The target is a polymerase beta nucleotidyltransferase domain-containing protein from the Bacteroidota/Chlorobiota group.

Target sequence: MTKRKSEILSAITERLVKQFSPSKIYLFGSYAWGIPTKESDIDILILLSESIEPKARRAATAYKALRDFTDFPIDILVRTSEEFVPYSKVAATLHYKIANQGIVLYEE

Starting nanobody (VHH), numbered sequentially along the chain: QVQLVESGGGSVQPGESLRLSCQASGRISPFNNMAWYRQAPGKQRELVARIFALNITMYGDSAWGRFTISRDNTRNTVYLQMTSLNVEDTAVYYCNGRENPADPDRPNKQYWGRGTQVTVSS

In silico complex, binder last:
């Protein structure tokens, strides 16, 4: 992880924290458990304790909040604990892999 | 099991700098989530700075632009570089560490140091 990329991730994280007040933010994908290339997505999961909005609207809000970050492709998932925790126990799912091999970028 | 030991506090004049250190005993890299908090007399403890995995940093409002958190994983040490100190920075500064597990069901125990006094007086 380069110093410039760490600074950009800090700025992204701060903005997402302000937008969502999340319980956690995870990094997943190649930056967490693989070999990233210059073209690799930065994969982020935002964990909320609760939400009254559907998943698609939460994701749209996140992408809108980050639209001026153009240096890297960013993939964003926004999940509540009820949506994440049960599937984090199911082997061969993405949520399981995040809960076992993900990197926690932020915790409240 | 794990102890956090702060050092580097002391008395300084306004405008001067100090560097605080917090060394974690036990494991080589025990915490992905380290923080400095402070508590001034008569005030609640407040966040000064946090550092997470991949050196993601966040700052409290009072510290932004003046203080820098960093870490040296080879020494299990987190630093707080404080510059442009003023009398309002007088407080006990506490080191905080958390394992920060990815598993949401795993408890994330907090560990606190005993604190180090910083006094800024004209």
């Amino acid at each position: 992880m380069t110093k410039r990329k760490s600074e950009i991730l800090s700025a992204i994280t701060e903005r997402l924290v302000k937008q969502f007040s999340p319980s956690k933010i995870y990094l997943f994908g190649s930056y967490a458990w693989g070999i990233p290339t210059k073209e690799s997505d930065i994969d982020i999961l935002i964990l909320l304790s609760e939400s009254i909005e559907p998943k698609a609207r939460r994701a749209a809000t996140a992408y809108k909040a980050l639209r001026d970050f153009t240096d890297f492709p960013i993939d964003i998932l926004v999940r509540t604990s009820e949506e994440f925790v049960p599937y984090s126990k199911v082997a061969a799912t993405l949520h399981y892999k995040i809960a076992n091999q993900g990197i926690v970028l932020y915790e409240e | 099991q794990v102890q956090l030991v702060e050092s580097g506090g002391g008395s300084v004049q306004p405008g001067e700098s100090l560097r605080l250190s917090c060394q974690a005993s036990g494991r080589i890299s025990p915490f992905n989530n380290m923080a400095w908090y402070r508590q001034a007399p008569g005030k609640q403890r407040e966040l000064v700075a946090r550092i997470f995995a991949l050196n993601i940093t966040m700052y409290g409002d009072s510290a932004w632009g003046r203080f820098t958190i960093s870490r040296d994983n080879t020494r299990n040490t987190v630093y707080l570089q404080m510059t442009s100190l003023n009398v309002e920075d007088t407080a006990v500064y506490y080191c905080n560490g958390r394992e920060n597990p990815a598993d949401p069901d795993r408890p994330n125990k907090q560990y606190w140091g005993r604190g180090t006094q910083v006094t800024v007086s004209s």

All structures here are predicted, and every binding outcome is computed from their interfaces rather than measured.

Step 1 applies I56->E/P101->W/N108->I to the starting binder, the initial template. I56 rests against target L9, S10 and T13, the P101 backbone hydrogen-bonds to target K24, and N108 bonds to target E107. Predicted affinity falls sharply, and the variant cannot be placed reliably. A charge beside target L9 may be costly, although any of the edits could be responsible.

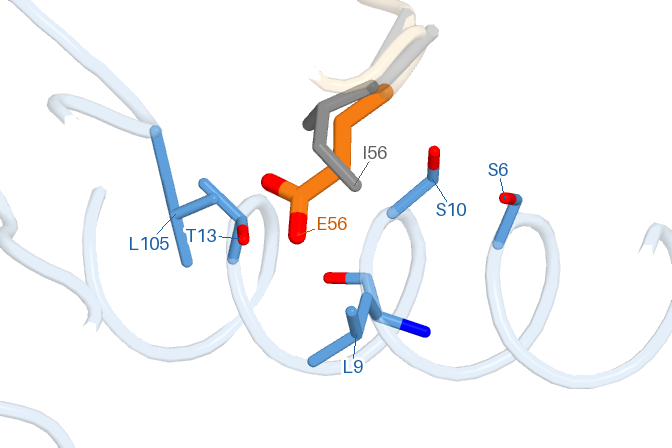
I56->E is overlaid on the template's pose near target L9, S10 and T13, with the old side chain gray, the new one orange and target residues blue. Here and below, any dashes link polar atoms that lie close in one sampled model; the text goes by what most predictions agree on, which may be fewer bonds.

Step 2, F52->A, removes a CDR2 ring that lies against target L105, Y106 and E107. The edit is predicted to be harmless, with no clear gain, so the template keeps F52. Alanine only grazes target L105, which suggests that the ring contributes little overall despite its contacts.

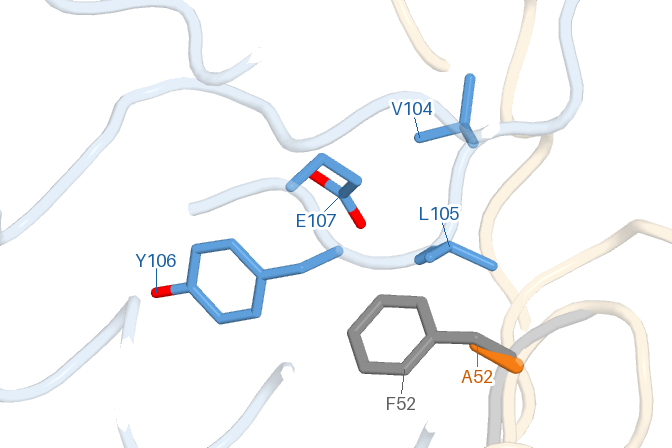
F52->A is shown beside target V104, L105, Y106 and E107.

Step 3 is L54->H/N55->H/A102->P. L54 contacts target I103 and bonds through its backbone to target S6, N55 brushes target S10, and the A102 backbone bonds to target Y26. The variant is predicted to bind far more weakly and has no dependable placement. Histidine may suit the nonpolar contact less well than leucine, and proline may disturb the CDR3 backbone.

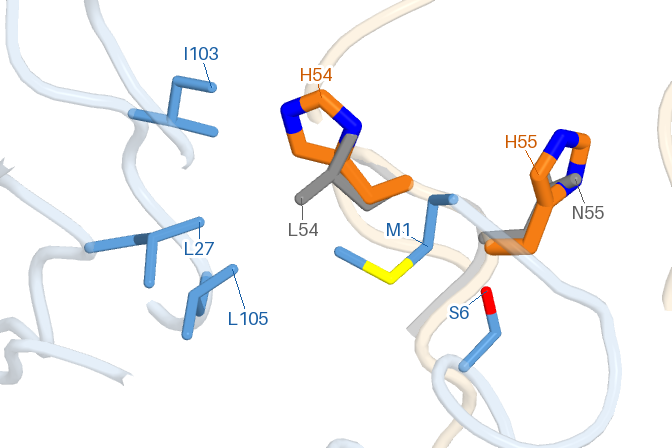
L54->H/N55->H is overlaid on the template's pose near target S6, I103 and L105.

Step 4 makes N55->D/I56->V/M58->R in CDR2. N55 brushes target S10, I56 covers target L9, S10 and T13, and M58 lies against target E14, V17 and Y106. Predicted affinity rises, and the variant becomes the template. R58 forms a salt bridge with target E14 while retaining the other methionine contacts, V56 covers the same helical patch, and the D55 backbone bonds to target S6. Binder R50 loses its bond to the target E107 backbone. Arginine plausibly fits because its aliphatic stem can pack while its tip pairs with the acid, but its effect is not isolated.

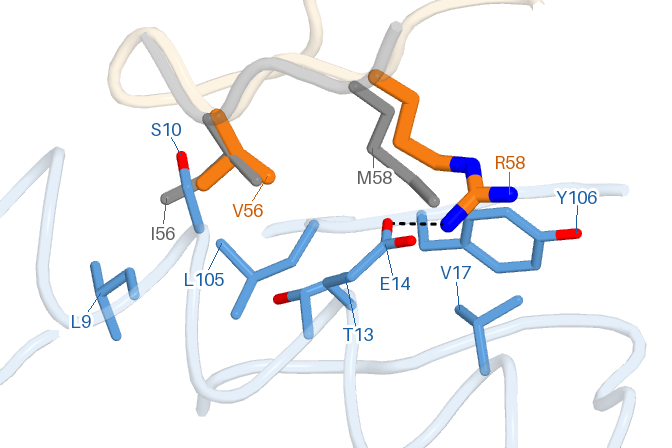
I56->V/M58->R is shown with target L9, S10, T13, E14, V17 and Y106.

Step 5 introduces F52->D/N100->D/D103->S. In the template, F52 contacts target L105 to E107, binder N100 contacts target V104 and E107, and D103 shares a backbone hydrogen bond with target A99. The edits are predicted to be very harmful, leaving the binding mode uncertain. Repulsion between the two new carboxylates and target E107 is a possible cause.

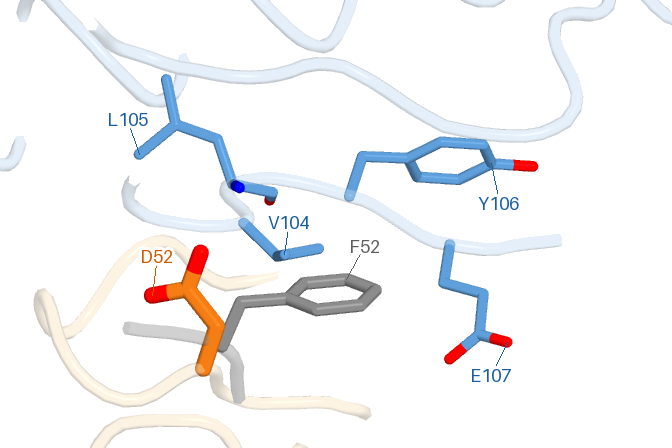
F52->D is overlaid on the template's pose beside target V104 to E107.

Step 6, F52->Y/R98->T/N108->F, changes three neighbours of target E107. F52 rests against it, N108 hydrogen-bonds to it, and R98 forms a salt bridge with it while also bonding to the target E108 backbone. Predicted affinity drops steeply, and no reliable complex emerges. Depriving the glutamate of two polar partners may account for this.

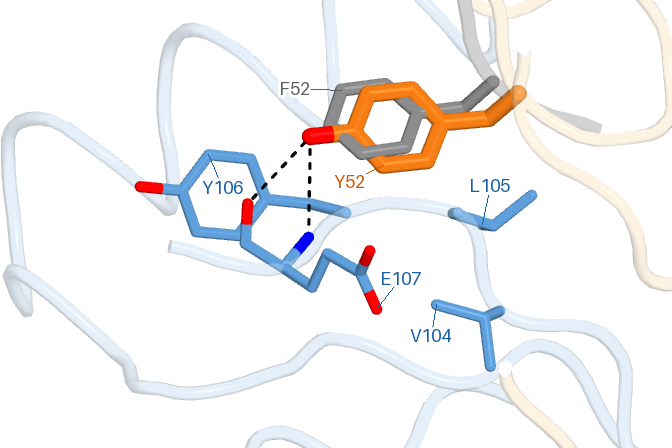
F52->Y is shown next to target V104 to E107.

Step 7 tests A53->V/R98->F/A102->T. A53 lightly touches target I103 to L105, R98 engages target E107 and E108, and A102 sits against target Y26 and A99, with a backbone bond to the tyrosine. The combination is predicted to weaken binding greatly, and its contacts cannot be assigned. Loss of the R98 charge is again a candidate, as is crowding by branched side chains at the two alanine sites.

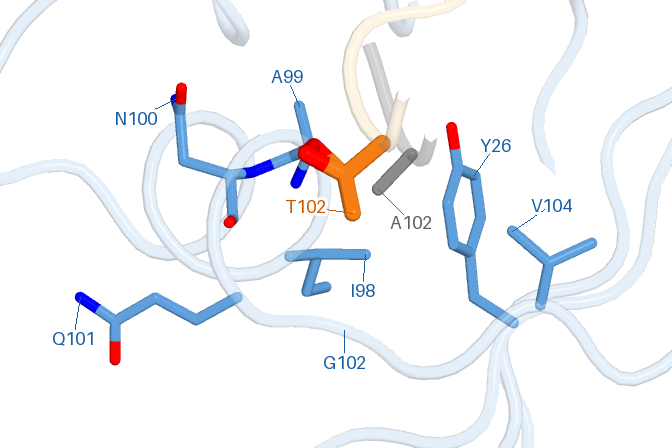
A102->T is shown with target Y26, A99, G102 and V104.

Step 8 repeats F52->A on the template from step 4, where the ring still meets target L105, Y106 and E107. The variant is predicted to bind more tightly and is carried forward. A52 makes only glancing contact with target L105, and binder R98 gains a bond to the target E107 backbone. Removing the ring may let neighbouring residues settle against this strand. The contrast with step 2 suggests that the benefit depends on the rest of CDR2.

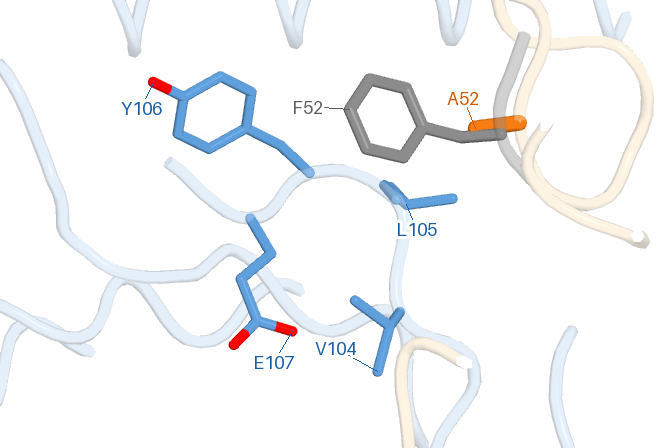
F52->A is shown against target V104 to E107.

Step 9 makes N100->F/D105->S/N108->G in CDR3. Binder N100 contacts target V104, D105 forms a salt bridge with target K89, and N108 touches and bonds to target E107. Predicted affinity falls a long way, and the binder's position is unresolved. Replacing three of the loop's polar or charged contact residues together may be too disruptive, but their effects cannot be separated.

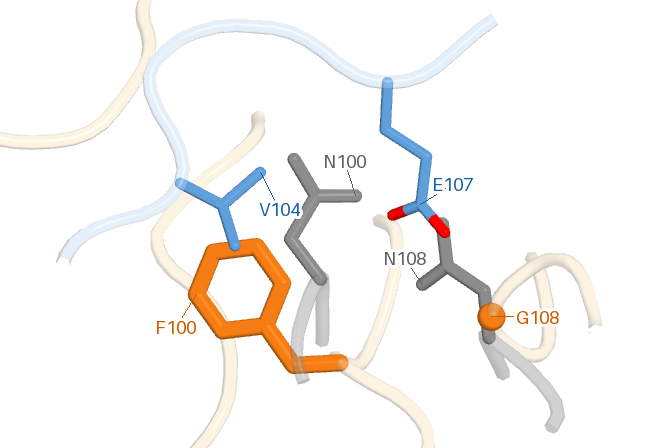
N100->F/N108->G is shown near target V104 and E107.

Step 10 applies A102->P alone, replacing a residue that contacts target A99 and bonds through its backbone to target Y26. The edit is predicted to be very harmful, and the template is unchanged. P102 merely skims target K24 and A99, and the tyrosine bond disappears. Binder P101 also loses its bond to target K24, while L54 and V56 lose contact with target L9 and T13, respectively. Proline restricts the backbone and lacks an amide hydrogen, so it probably removes anchoring on which this version of the loop depends.

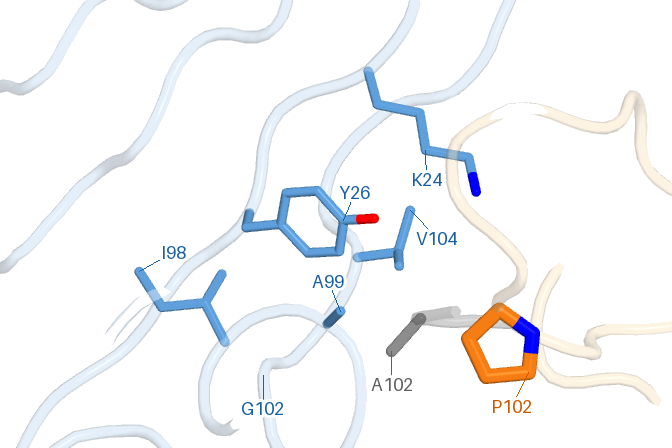
A102->P is shown with target K24, Y26, A99 and V104.

Step 11 combines N100->R/A102->P/N108->G. Binder N100 touches target V104, A102 engages target Y26 and A99, and N108 bonds to target E107. Together the edits are predicted to strengthen binding, and all three enter the template. R100 bonds to the backbones of target A99 and G102 while resting on target V104, the G108 backbone bonds to target E107, and P102 has no persistent contact. Binder N32 gains a bond to the target V104 backbone, and R98 trades its bond to the target E107 backbone for a salt bridge and packing. The backbone bonds from P101 to target K24 and from D103 to target A99 are lost. Arginine may supply an alternative anchor that makes proline tolerable, although glycine's flexibility could also contribute.

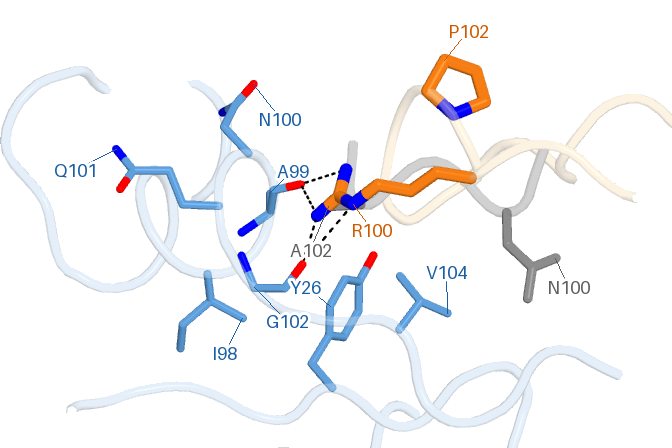
N100->R/A102->P is shown with target Y26, A99, G102 and V104.

Step 12 is L54->E/D55->Q/R100->I. L54 lies against target L9 and I103 with a backbone bond to target S6, D55 grazes target S6 and S10, and R100 engages target A99, G102 and V104. The variant is predicted to bind much more weakly, without a trustworthy pose. Likely liabilities are a charge on a hydrophobic patch and an isoleucine side chain that cannot donate arginine's hydrogen bonds.

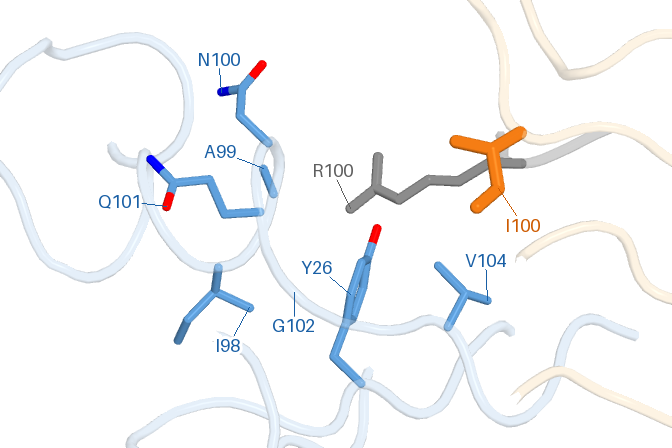
R100->I is overlaid on the template's pose near target A99, G102 and V104.

Step 13 introduces A53->P/R100->W/R106->G. A53 skims target I103 to L105, R100 holds target A99, G102 and V104, and the R106 backbone bonds to target K24. A large fall in predicted affinity follows. P53 contacts target I103 and G106 keeps the backbone bond, but W100 finds no lasting partner. Binder N32 loses its bond to target V104, and P101 loses contact with target K24 and V104. The pattern points to loss of the R100 anchor, without isolating it.

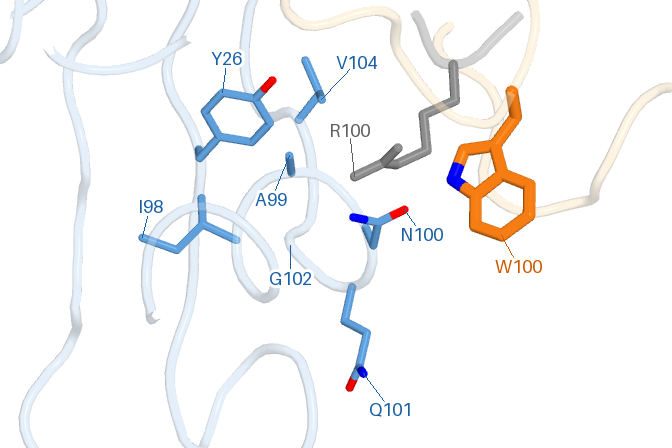
R100->W is shown with target Y26, A99, G102 and V104.

Step 14 tests R98->V/E99->K/R106->Y. R98 pairs with target E107 and bonds to the target E108 backbone, E99 brushes target E107, and the R106 backbone bonds to target K24. The edits are predicted to weaken binding severely, and no well-defined complex results. As in steps 6 and 7, removal of R98 is a plausible cause, though it again comes with other edits.

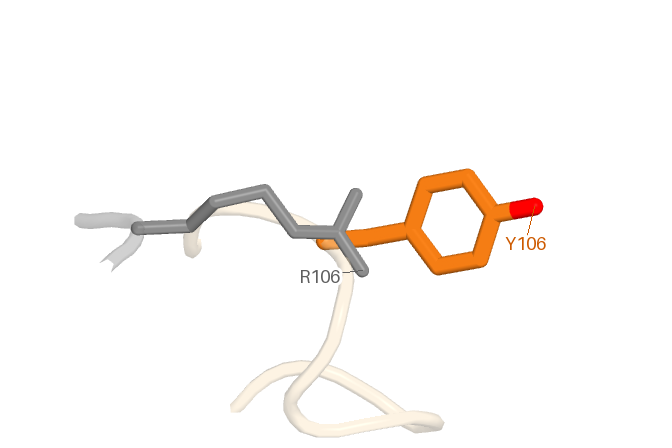
R106->Y is overlaid on the template's pose, with no target residue near enough to draw.

Step 15, D105->S, alters a residue that now rests against target V85. Predicted affinity is essentially unchanged, and the template retains aspartate. Serine preserves the contact. The earlier salt bridge to target K89 is already absent from this template, which probably explains why the charge is dispensable.

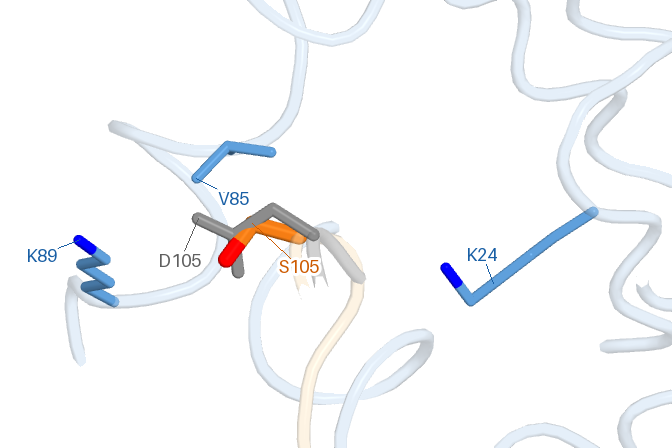
D105->S is shown with target K24, V85 and K89.

Step 16 makes N32->R in CDR1, where asparagine bonds to the target V104 backbone. The edit is predicted to be harmful and is not kept. R32 makes no sustained contact and binder R100 loses its packing against target V104, although R50 gains a bond to the target E107 backbone. The short amide seems better matched to this strand than a long, charged side chain.

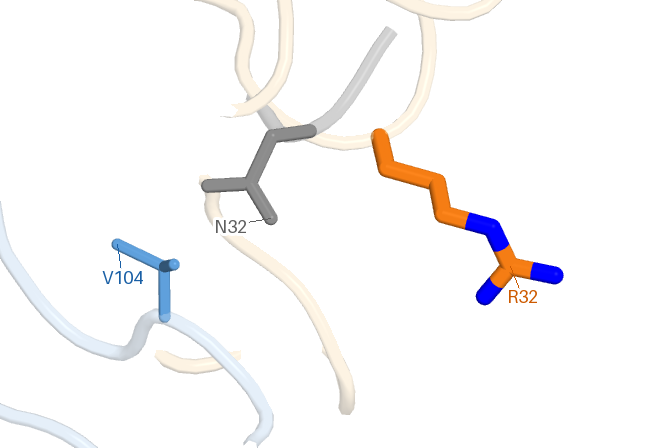
N32->R is shown beside target V104.

Step 17 applies N32->R/D55->N/G108->Y. N32 bonds to the target V104 backbone, D55 grazes target S6 and S10, and the G108 backbone bonds to target E107. The variant is predicted to bind far more weakly. R32 again lacks a partner, N55 remains peripheral, and Y108 lies against target E107 and bonds to the target E108 backbone. Binder D105 regains its salt bridge with target K89, but R98 exchanges its own for a bond to the target E107 backbone, and P101 leaves target K24 and V104. The loss exceeds that from N32->R alone, perhaps because tyrosine's bulk rearranges CDR3.

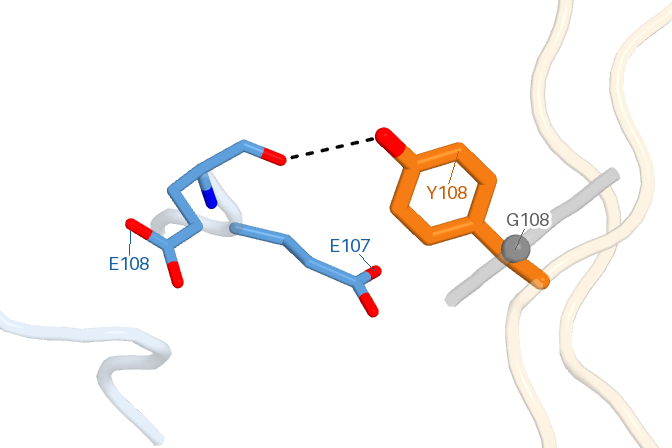
G108->Y is shown with target E107 and E108.

The best design is the template from step 11, which carries F52->A/N55->D/I56->V/M58->R/N100->R/A102->P/N108->G. It is predicted to bind far more tightly than the starting nanobody, and its interface is modelled with confidence.

Best design: QVQLVESGGGSVQPGESLRLSCQASGRISPFNNMAWYRQAPGKQRELVARIAALDVTRYGDSAWGRFTISRDNTRNTVYLQMTSLNVEDTAVYYCNGRERPPDPDRPGKQYWGRGTQVTVSS

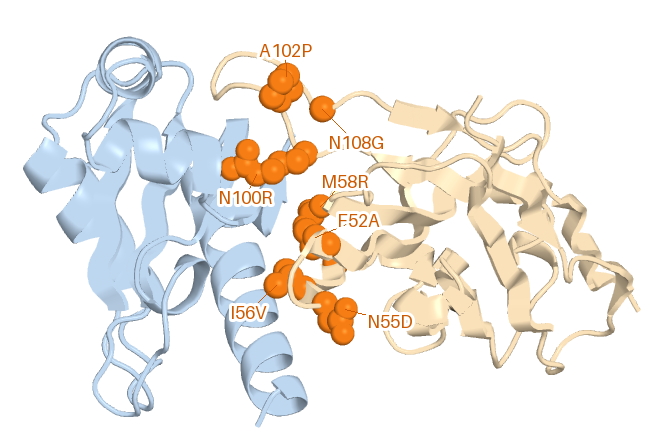
The whole complex is shown with the target pale blue, the binder pale orange and side chains that differ from the start as orange spheres.

The predictions favour a binder that holds the target helix spanning S6 to E14 with CDR2, and the target segment from A99 to E108 mainly with CDR3. In CDR2, this means aliphatic side chains at 54 and 56 against target L9, backbone bonds from 54 and 57 to target S6 and S10, and arginine at 58 opposite target E14. Alongside these, alanine is preferred to phenylalanine at 52.

In CDR3, the predictions favour arginine at 98 for target E107 and E108, and arginine at 100 for the backbones of target A99 and G102, accompanied by glycine at 108. Binder P101 and P104 add packing, the backbones of 104 and 106 bond to target K24, and position 105 accepts aspartate or serine. In CDR1, asparagine at 32 suits the target V104 backbone.

Single edits argue against arginine at binder position 32, and against proline at 102 without the accompanying edits at 100 and 108. Combined edits suggest, less directly, that predicted affinity is best preserved by avoiding acids at 54 and 56 or close to target E107, replacement of R98, and bulky hydrophobic or aromatic side chains at 100 and 108.